# Side-chain changes in a minibinder against a nucleotidyl transferase domain protein

The target is a polymerase nucleotidyl transferase domain-containing protein from Eubacteriales.

Target sequence: MTDHRAWAKMLAEKALARFGARVWFMGLQGSVRRGAATESSDIDFVLILDRLDTADLSAYRELVRSMPDSEKACGFVSGRKELLAWPRADLFQFYHDTEALYGSLSEVGALLCPQDARGALHMGAANVYHAACHSFLFEDASANLPALYKAAFFVLQAQAFAASGVYCEDAAALERHLPDADSRAVLAGRGQKAFTPQEAPEHYALLVRWAGAVLRGFGED

Starting binder: MEELIRRLARELRMFQILFPHIDQELFSRMSERLIRRVERGEFSEEEAERRVRNLMKAFKWRYGSD

Structure prediction before any mutation:
Amino acid sequence: MTDHRAWAKMLAEKALARFGARVWFMGLQGSVRRGAATESSDIDFVLILDRLDTADLSAYRELVRSMPDSEKACGFVSGRKELLAWPRADLFQFYHDTEALYGSLSEVGALLCPQDARGALHMGAANVYHAACHSFLFEDASANLPALYKAAFFVLQAQAFAASGVYCEDAAALERHLPDADSRAVLAGRGQKAFTPQEAPEHYALLVRWAGAVLRGFGED
Amino acid sequence: MEELIRRLARELRMFQILFPHIDQELFSRMSERLIRRVERGEFSEEEAERRVRNLMKAFKWRYGSD
Repeated sequence: MTDHRAWAKMLAEKALARFGARVWFMGLQGSVRRGAATESSDIDFVLILDRLDTADLSAYRELVRSMPDSEKACGFVSGRKELLAWPRADLFQFYHDTEALYGSLSEVGALLCPQDARGALHMGAANVYHAACHSFLFEDASANLPALYKAAFFVLQAQAFAASGVYCEDAAALERHLPDADSRAVLAGRGQKAFTPQEAPEHYALLVRWAGAVLRGFGED
Repeated sequence: MEELIRRLARELRMFQILFPHIDQELFSRMSERLIRRVERGEFSEEEAERRVRNLMKAFKWRYGSD
């Protein structure tokens, strides 16, 4: 059984040995960070260098390929300036979903403002609203509900943060911070693995109603 | 194998619908290539699933992290 955190610490040590002072930040994301990793889980490792070119990418690839179970390796790599210029709605979630192994994301945190979370909420609600309408009309409606609820989960995280200032990493935290019954029902749907054609219309009604209400909130001044 | 391919193709399709602002042509080309490789038996089920997640992460980091 892979000890995913020990694996990540080993890669961090190799990266420090190879890049030295050029390492700006290293971190963990995903199920390994949350303590929910399984044998099939990716190891989402973050490396940010002061500057990144293709020679750096080649060197990093060699380090990753030298690791046991290297096929599980995944994650985010960037130069510092490129990360700081990342689209703010995505950077908002990156900041909150990343555990530091080396260095700090405090400079990223200093760039973020409440509008970044609201931007993630706005765009995410639009994406779910459109996708739910499209899938109901033109796709395999019941089979697509897990994907819709997965996308909705990230929107719920932005919604709870916009309402409370607390970034909720899991369903239990979201239960405490979501503002209304529809948002909690959407959260509950994320826990369901399969859906019958007979129950699908009520799930689509919920998703469209919830995402539509979020969107209308942005249309009001 | 057929059920696996259907499930993976469905995931990739819904990703495109959920994220209309990604480069749709590039994603479609990469998805089709990946699905053809799965159809040819180049990967175990677990590896095929990992490659689909990695493709989605390349276009939307958070969504593919599952």

All structures and shifts in binding described here are computed, not measured.

## 1. F19W and R62M

In the starting binder, the first parent, loop residue Phe19 grazes target Asn127, while loop residue Arg62 pairs with target Asp97 and rests on Phe154, near Arg34. When F19W and R62M are introduced, predicted binding is weakened. Trp19 meets Asn127 and Met62 meets target Gln93 and Phe154, but perhaps neither compensates for the lost salt bridge.

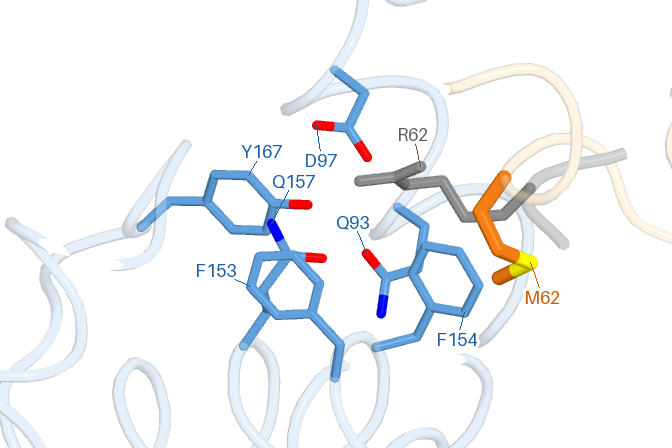
R62M near target Gln93, Asp97 and Phe154, with the old side chain gray, the new one orange and target residues blue. These views use one predicted model apiece and draw its polar contacts as dashes; a bond that most other predictions lack is treated as absent in the text.

## 2. R10Y and M14Q

On binder helix 1, Arg10 contacts target Ala143 and Asn144, and Met14 lies against target Ser135, Asn144, Ala147 and Leu148. Computationally, the mutant binds far less favorably than the parent. It cannot be placed reliably; polar glutamine may suit this partly nonpolar patch poorly.

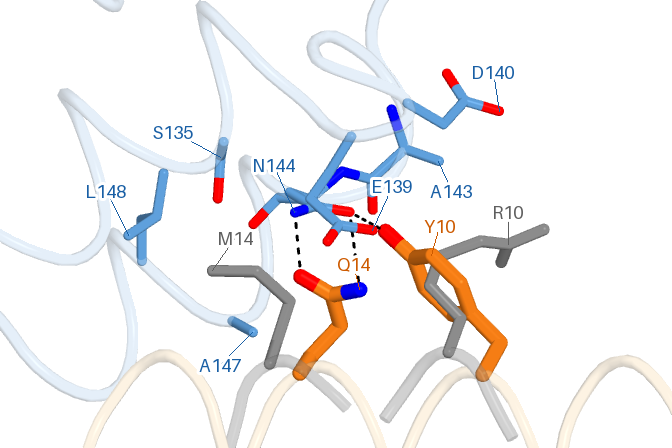
M14Q and R10Y near target Ala143, Asn144, Ala147 and Leu148.

## 3. R50Q, K57L, R62Y and D66G

On binder helix 3, Arg50 contacts target Asp42, Glu71 and Lys72, and Lys57 pairs with target Asp42 and Asp44. Binder Arg62 pairs with target Asp97, while binder Asp66 makes only glancing contacts. Modeling suggests that these changes greatly loosen binding. No dependable pose emerges, possibly because positive charges facing acidic residues are removed.

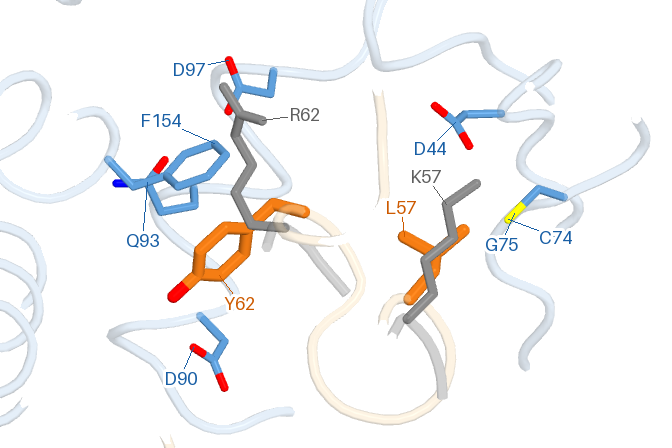
R62Y and K57L near target Asp44, Cys74, Asp97 and Phe154.

## 4. F19M and P20H

Binder Phe19 and Pro20 only brush target Asn127. When both are replaced, predicted binding is sharply weakened. The complex becomes uncertain, and such faint original contacts do not explain why; the pair may instead shape the loop after helix 1.

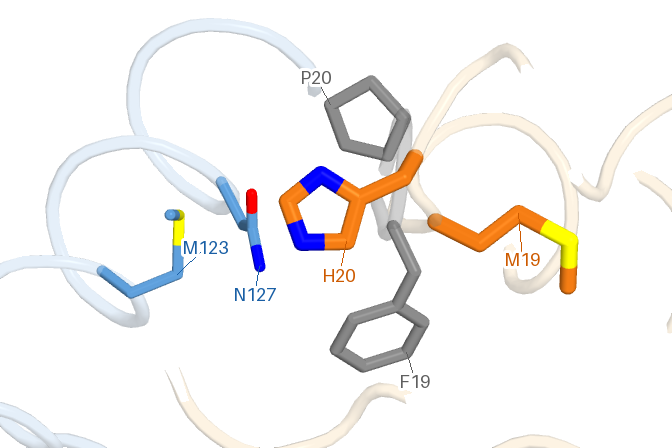
P20H and F19M near target Met123 and Asn127.

## 5. R10N and R62V

Binder Arg10 rests on target Ala143 and Asn144, and binder Arg62 on target Asp97 and Phe154. Computationally, the mutant binds less favorably than the parent. Asn10 scarcely reaches the target and Val62 keeps only Phe154, so shorter side chains may cost useful contact.

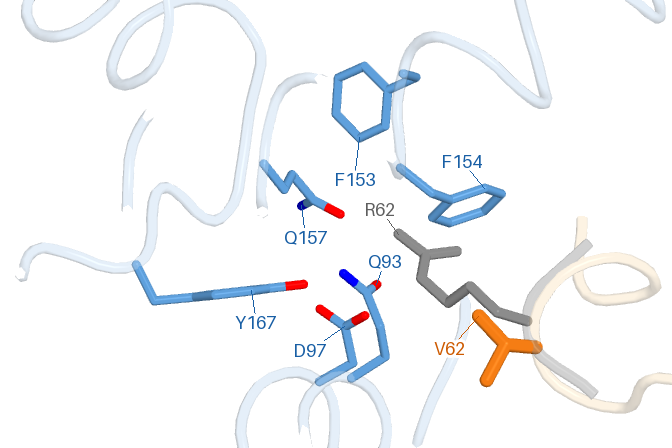
R62V near target Gln93, Asp97 and Phe154.

## 6. M14F and N54K

Binder Met14 occupies the patch around target Ala147 and Leu148, while Asn54, on binder helix 3, touches target Cys74. The modeled complex suggests that M14F and N54K tighten binding, and this mutant becomes the parent.

Phe14 retains the methionine's contacts and adds target Ala131, and Lys54 hydrogen-bonds to the target backbone at Glu71 and Ala73. The ring plausibly fills the patch better, while the long lysine reaches backbone carbonyls. Either could account for the gain.

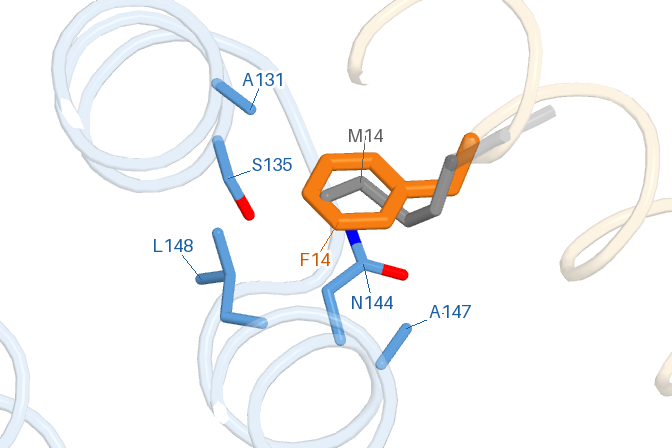
M14F among target Ala131, Ser135, Asn144, Ala147 and Leu148.

## 7. R53V and K54L

Binder Arg53 pairs with target Asp42 and bonds to the Ser40 backbone; binder Lys54 bonds to target Glu71 and Ala73. When R53V and K54L enter the parent, predicted binding is weakened. Val53 hardly reaches Asp42 and Leu54 keeps only target Cys74. The likely cause is that hydrocarbon side chains offer neither charge nor hydrogen bonds.

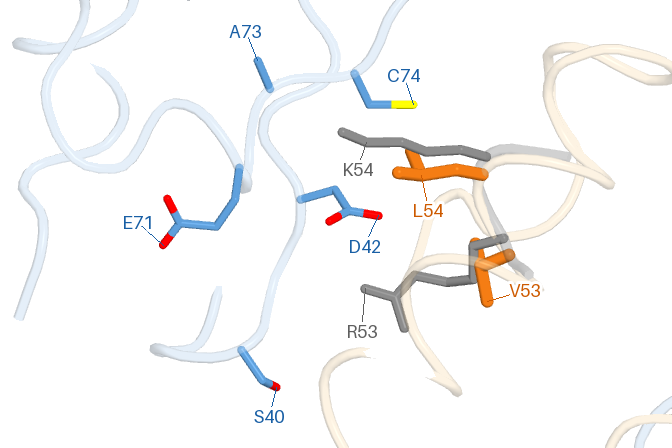
K54L and R53V near target Ser40, Asp42, Glu71 and Ala73.

## 8. M1N and Y63W

Binder Met1 has no lasting target contact. Tyr63, in the binder's C-terminal loop, lies on target Lys150, Ala151 and Phe154, with a backbone hydrogen bond to Lys150. Computationally, the mutant binds more favorably than the parent, and both changes are carried forward. Trp63 loses that bond but extends to target Ala147. Since Asn1 remains unengaged, the larger ring is the likelier contributor, although it is not tested alone.

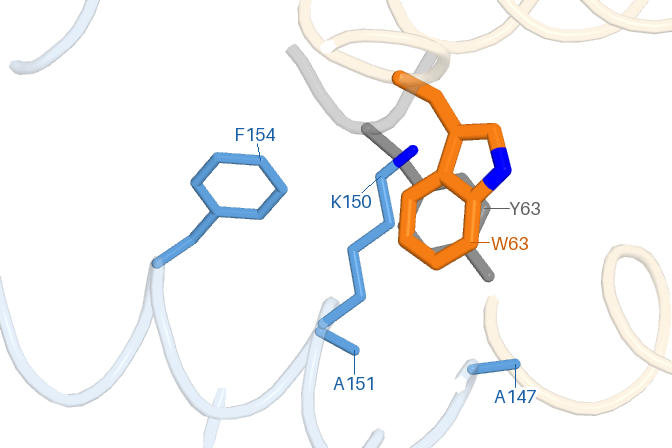
Y63W against target Ala147, Lys150, Ala151 and Phe154.

## 9. R13N, R53K, K57R and K60S

Binder Arg13 pairs with target Glu139, binder Arg53 and Lys57 with the target's Asp42 and Asp44 patch, and binder Lys60 grazes target Asp90. The modeled complex suggests that these changes loosen binding. Asn13 hydrogen-bonds to Glu139, Lys53 and Ser60 disengage, and Arg57 keeps Asp44 but loses Asp42. Side-chain geometry therefore seems to matter alongside charge.

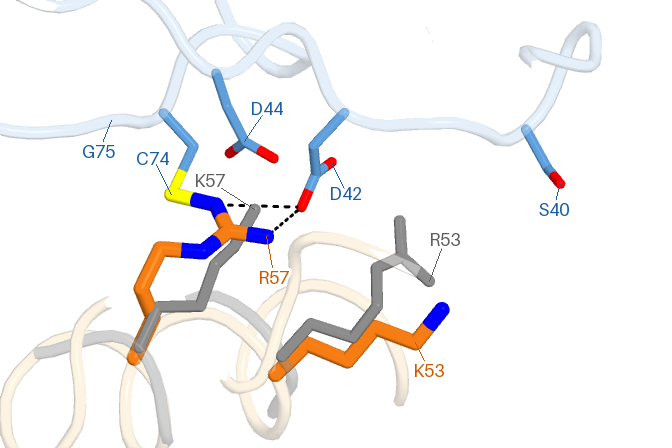
K57R and R53K near target Ser40, Asp42, Asp44 and Cys74.

## 10. R10L, F14Q, E46T and K57Y

Binder Arg10, Phe14, Glu46 and Lys57 respectively contact target Ala143, the Leu148 patch, Ser40 and the Asp42 and Asp44 pair. When all are replaced, predicted binding is greatly weakened. No trustworthy pose results. Losing both nonpolar packing at position 14 and salt bridges at 57 is a plausible cause.

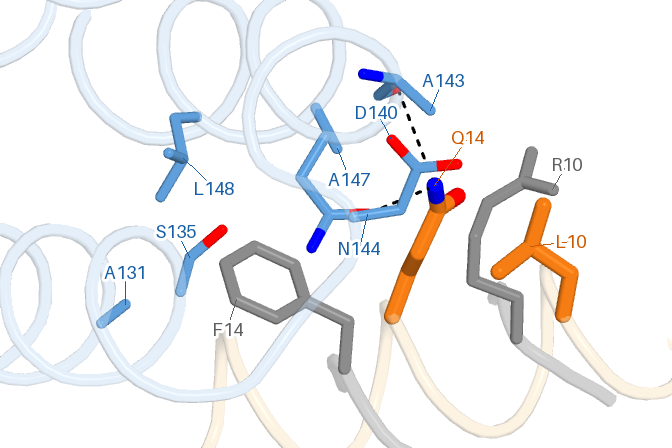
F14Q and R10L near target Ala131, Ala143, Ala147 and Leu148.

## 11. I17T and F19V

Ile17, on binder helix 1, lies against target Ala131, His134 and Glu139, while binder Phe19 skims target Asn127. Computationally, the mutant binds far less favorably than the parent. Thr17 keeps Ala131 and His134, Val19 disengages, and binder Phe14 and Leu18 each lose some contacts. Added polarity at 17 or lost bulk at 19 may unsettle the helix's fit.

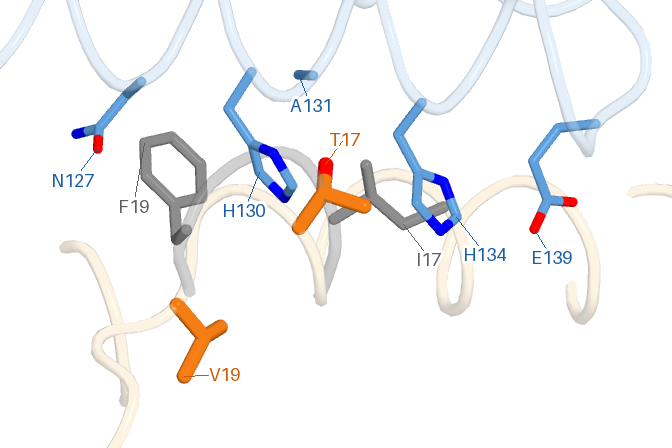
I17T and F19V near target Asn127, Ala131, His134 and Glu139.

## 12. R50W and D66W

In this parent, Arg50 touches target Glu71, and the backbone of binder Asp66 bonds to target Arg34. The modeled complex suggests that the tryptophans loosen binding. Trp50 keeps Glu71, and Trp66 spreads over target Tyr149, Lys150, Phe153, Phe154 and Arg190. However, binder Trp63 loses Phe154, so the new ring may compete with existing packing.

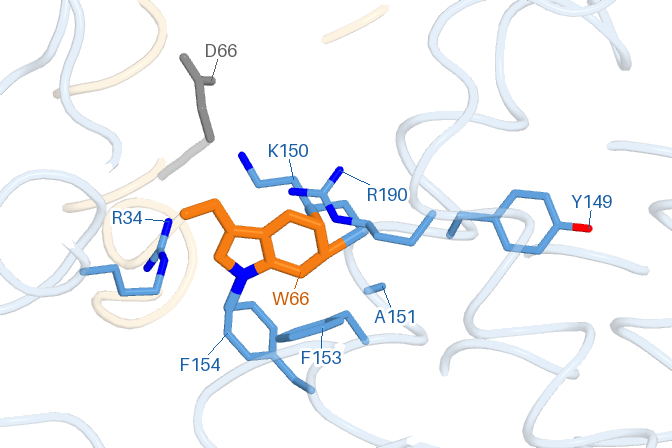
D66W near target Tyr149, Lys150, Phe153, Phe154 and Arg190.

## 13. R13E, F19N, R53Y and D66L

Binder Arg13 and Arg53 pair with target Glu139 and Asp42, respectively; binder Phe19 and Asp66 lie by target Asn127 and Arg34. When these changes are introduced, predicted binding is weakened. Glu13 and Asn19 disengage, and Tyr53 merely grazes target Lys150. Leu66 gains packing on target Lys150, Phe153 and Phe154, apparently too little to offset the lost salt bridges.

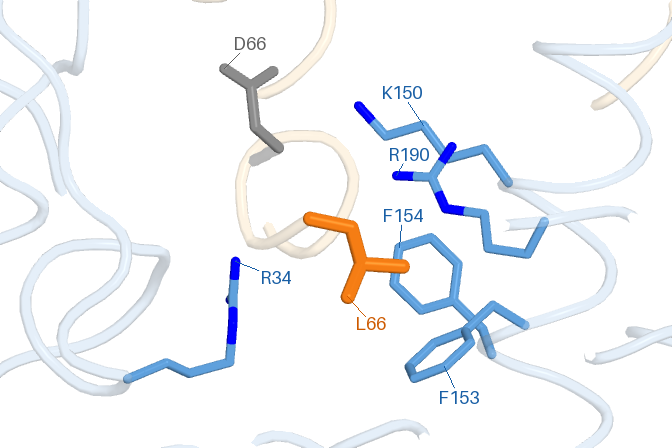
D66L near target Lys150, Phe153, Phe154 and Arg190.

## 14. L18V and E46H

Leu18, on binder helix 1, spans target Ala131, Ala147 and Ala151, and Glu46, on binder helix 3, touches target Ser40. Computationally, the mutant binds much less favorably than the parent. His46 keeps Ser40, but Val18 reaches only Ala131. Valine may be too short for this alanine-lined surface, though E46H could also contribute.

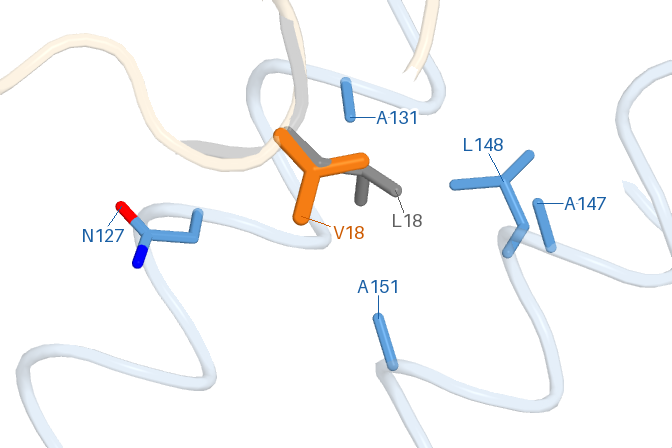
L18V near target Ala131, Ala147 and Ala151.

## 15. I17V, R51Q, R62H and S65D

Binder Ile17 contacts target Ala131, His134 and Glu139, and binder Arg51 has no stable target partner. Binder Arg62 now meets target Gln93 and Phe154, while the backbone of binder Ser65 bonds to target Lys150. The modeled complex suggests that these changes tighten binding, and all pass into the new parent.

Val17 keeps Ala131 and His134, Gln51 stays unengaged, and His62 keeps Phe154. Asp65 hydrogen-bonds to target Ser31, Ser41 and the Asp42 backbone, donors well suited to a carboxylate. This network may drive the gain, but it is not isolated, and binder Lys60 also gains a salt bridge to target Asp90.

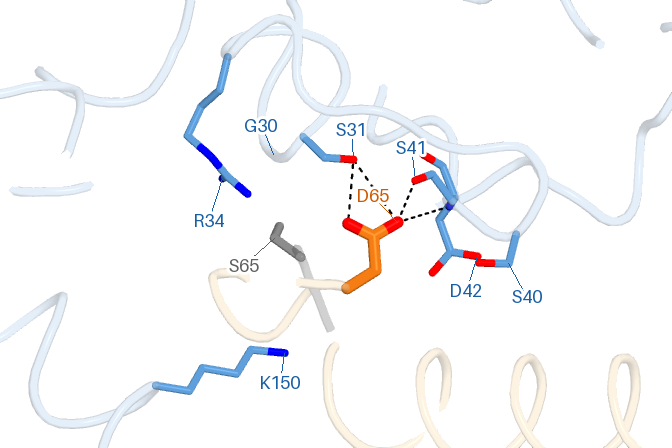
S65D among target Ser31, Ser41, Asp42 and Lys150.

## 16. F19Y, R53E, K57L and D65P

Binder Phe19 brushes target Asn127, while binder Arg53, Lys57 and Asp65 engage the polar region around target Asp42. When these changes enter the parent, predicted binding is severely weakened. Tyr19 remains peripheral, Glu53 faces Asp42 with like charge, Leu57 keeps only target Cys74, and Pro65 detaches. Repulsion and lost polar bonds probably act together.

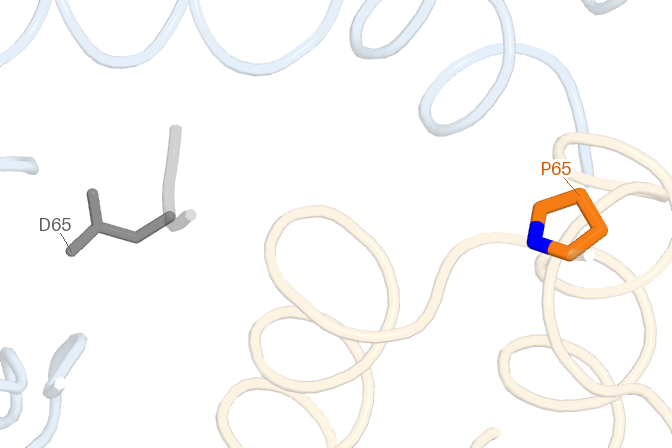
D65P, with the old binder laid onto the new pose and no target residue near enough to draw.

## 17. R13K, F19Y, P20A and R50Q

Binder Arg13 pairs with target Glu139, and binder Phe19 and Pro20 skim target Asn127. Binder Arg50 now pairs with target Asp42 and bonds to the Ser40 and Ser41 backbone. Computationally, the mutant binds far less favorably than the parent. Lys13 and Ala20 disengage, Tyr19 makes only glancing contact, and Gln50 hydrogen-bonds to target Asp42 and the Glu71 backbone. Lost salt bridges, an altered loop or both may be responsible.

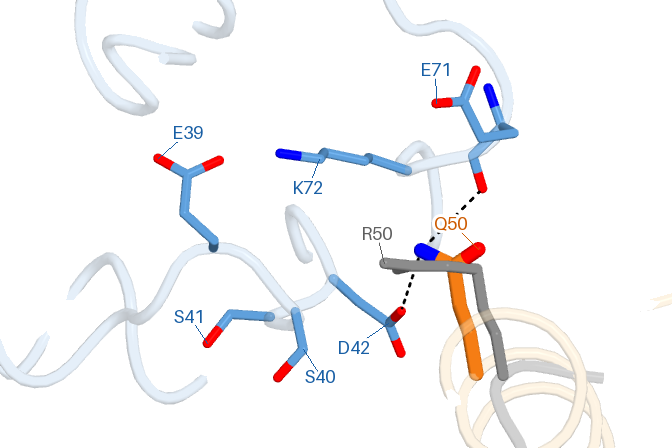
R50Q near target Ser40, Ser41, Asp42 and Glu71.

## What the predictions favor

The best design is mutant 15, which carries M1N, M14F, I17V, R51Q, N54K, R62H, Y63W and S65D. Its interface is confidently modeled, and it is predicted to bind far better than the starting binder.

Final binder: NEELIRRLARELRFFQVLFPHIDQELFSRMSERLIRRVERGEFSEEEAERQVRKLMKAFKWHWGDD

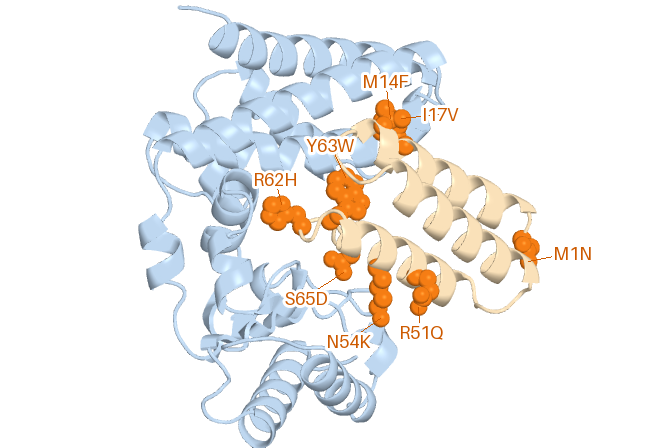
The final complex, with the target pale blue, the binder pale orange and side chains that differ from the start as orange spheres.

Because every mutant combines changes, preferences at single positions are inferences. On binder helix 1, the predictions favor nonpolar side chains against the target surface around Ala131 and Ala147: phenylalanine at 14, valine or isoleucine at 17 and leucine at 18. Beside them, binder Arg13 pairs with target Glu139.

On binder helix 3, they favor long, positive side chains, with Arg50, Arg53 and Lys57 facing the target's Asp42 and Asp44 patch and binder Lys54 reaching the target backbone at Glu71 and Ala73. In the binder's tail, they favor Trp61 against target Phe76 and Phe94, Trp63 against target Ala151 and Phe154, and Asp65 beside target Ser31 and Ser41.

The predictions disfavor polar residues at binder positions 14 and 17, a shorter side chain at 18, and neutral or acidic replacements for the interface's basic residues. Even swaps between arginine and lysine appear only in mutants with weaker predicted binding, as do hydrophobic residues at 66 and every replacement of binder Phe19 or Pro20.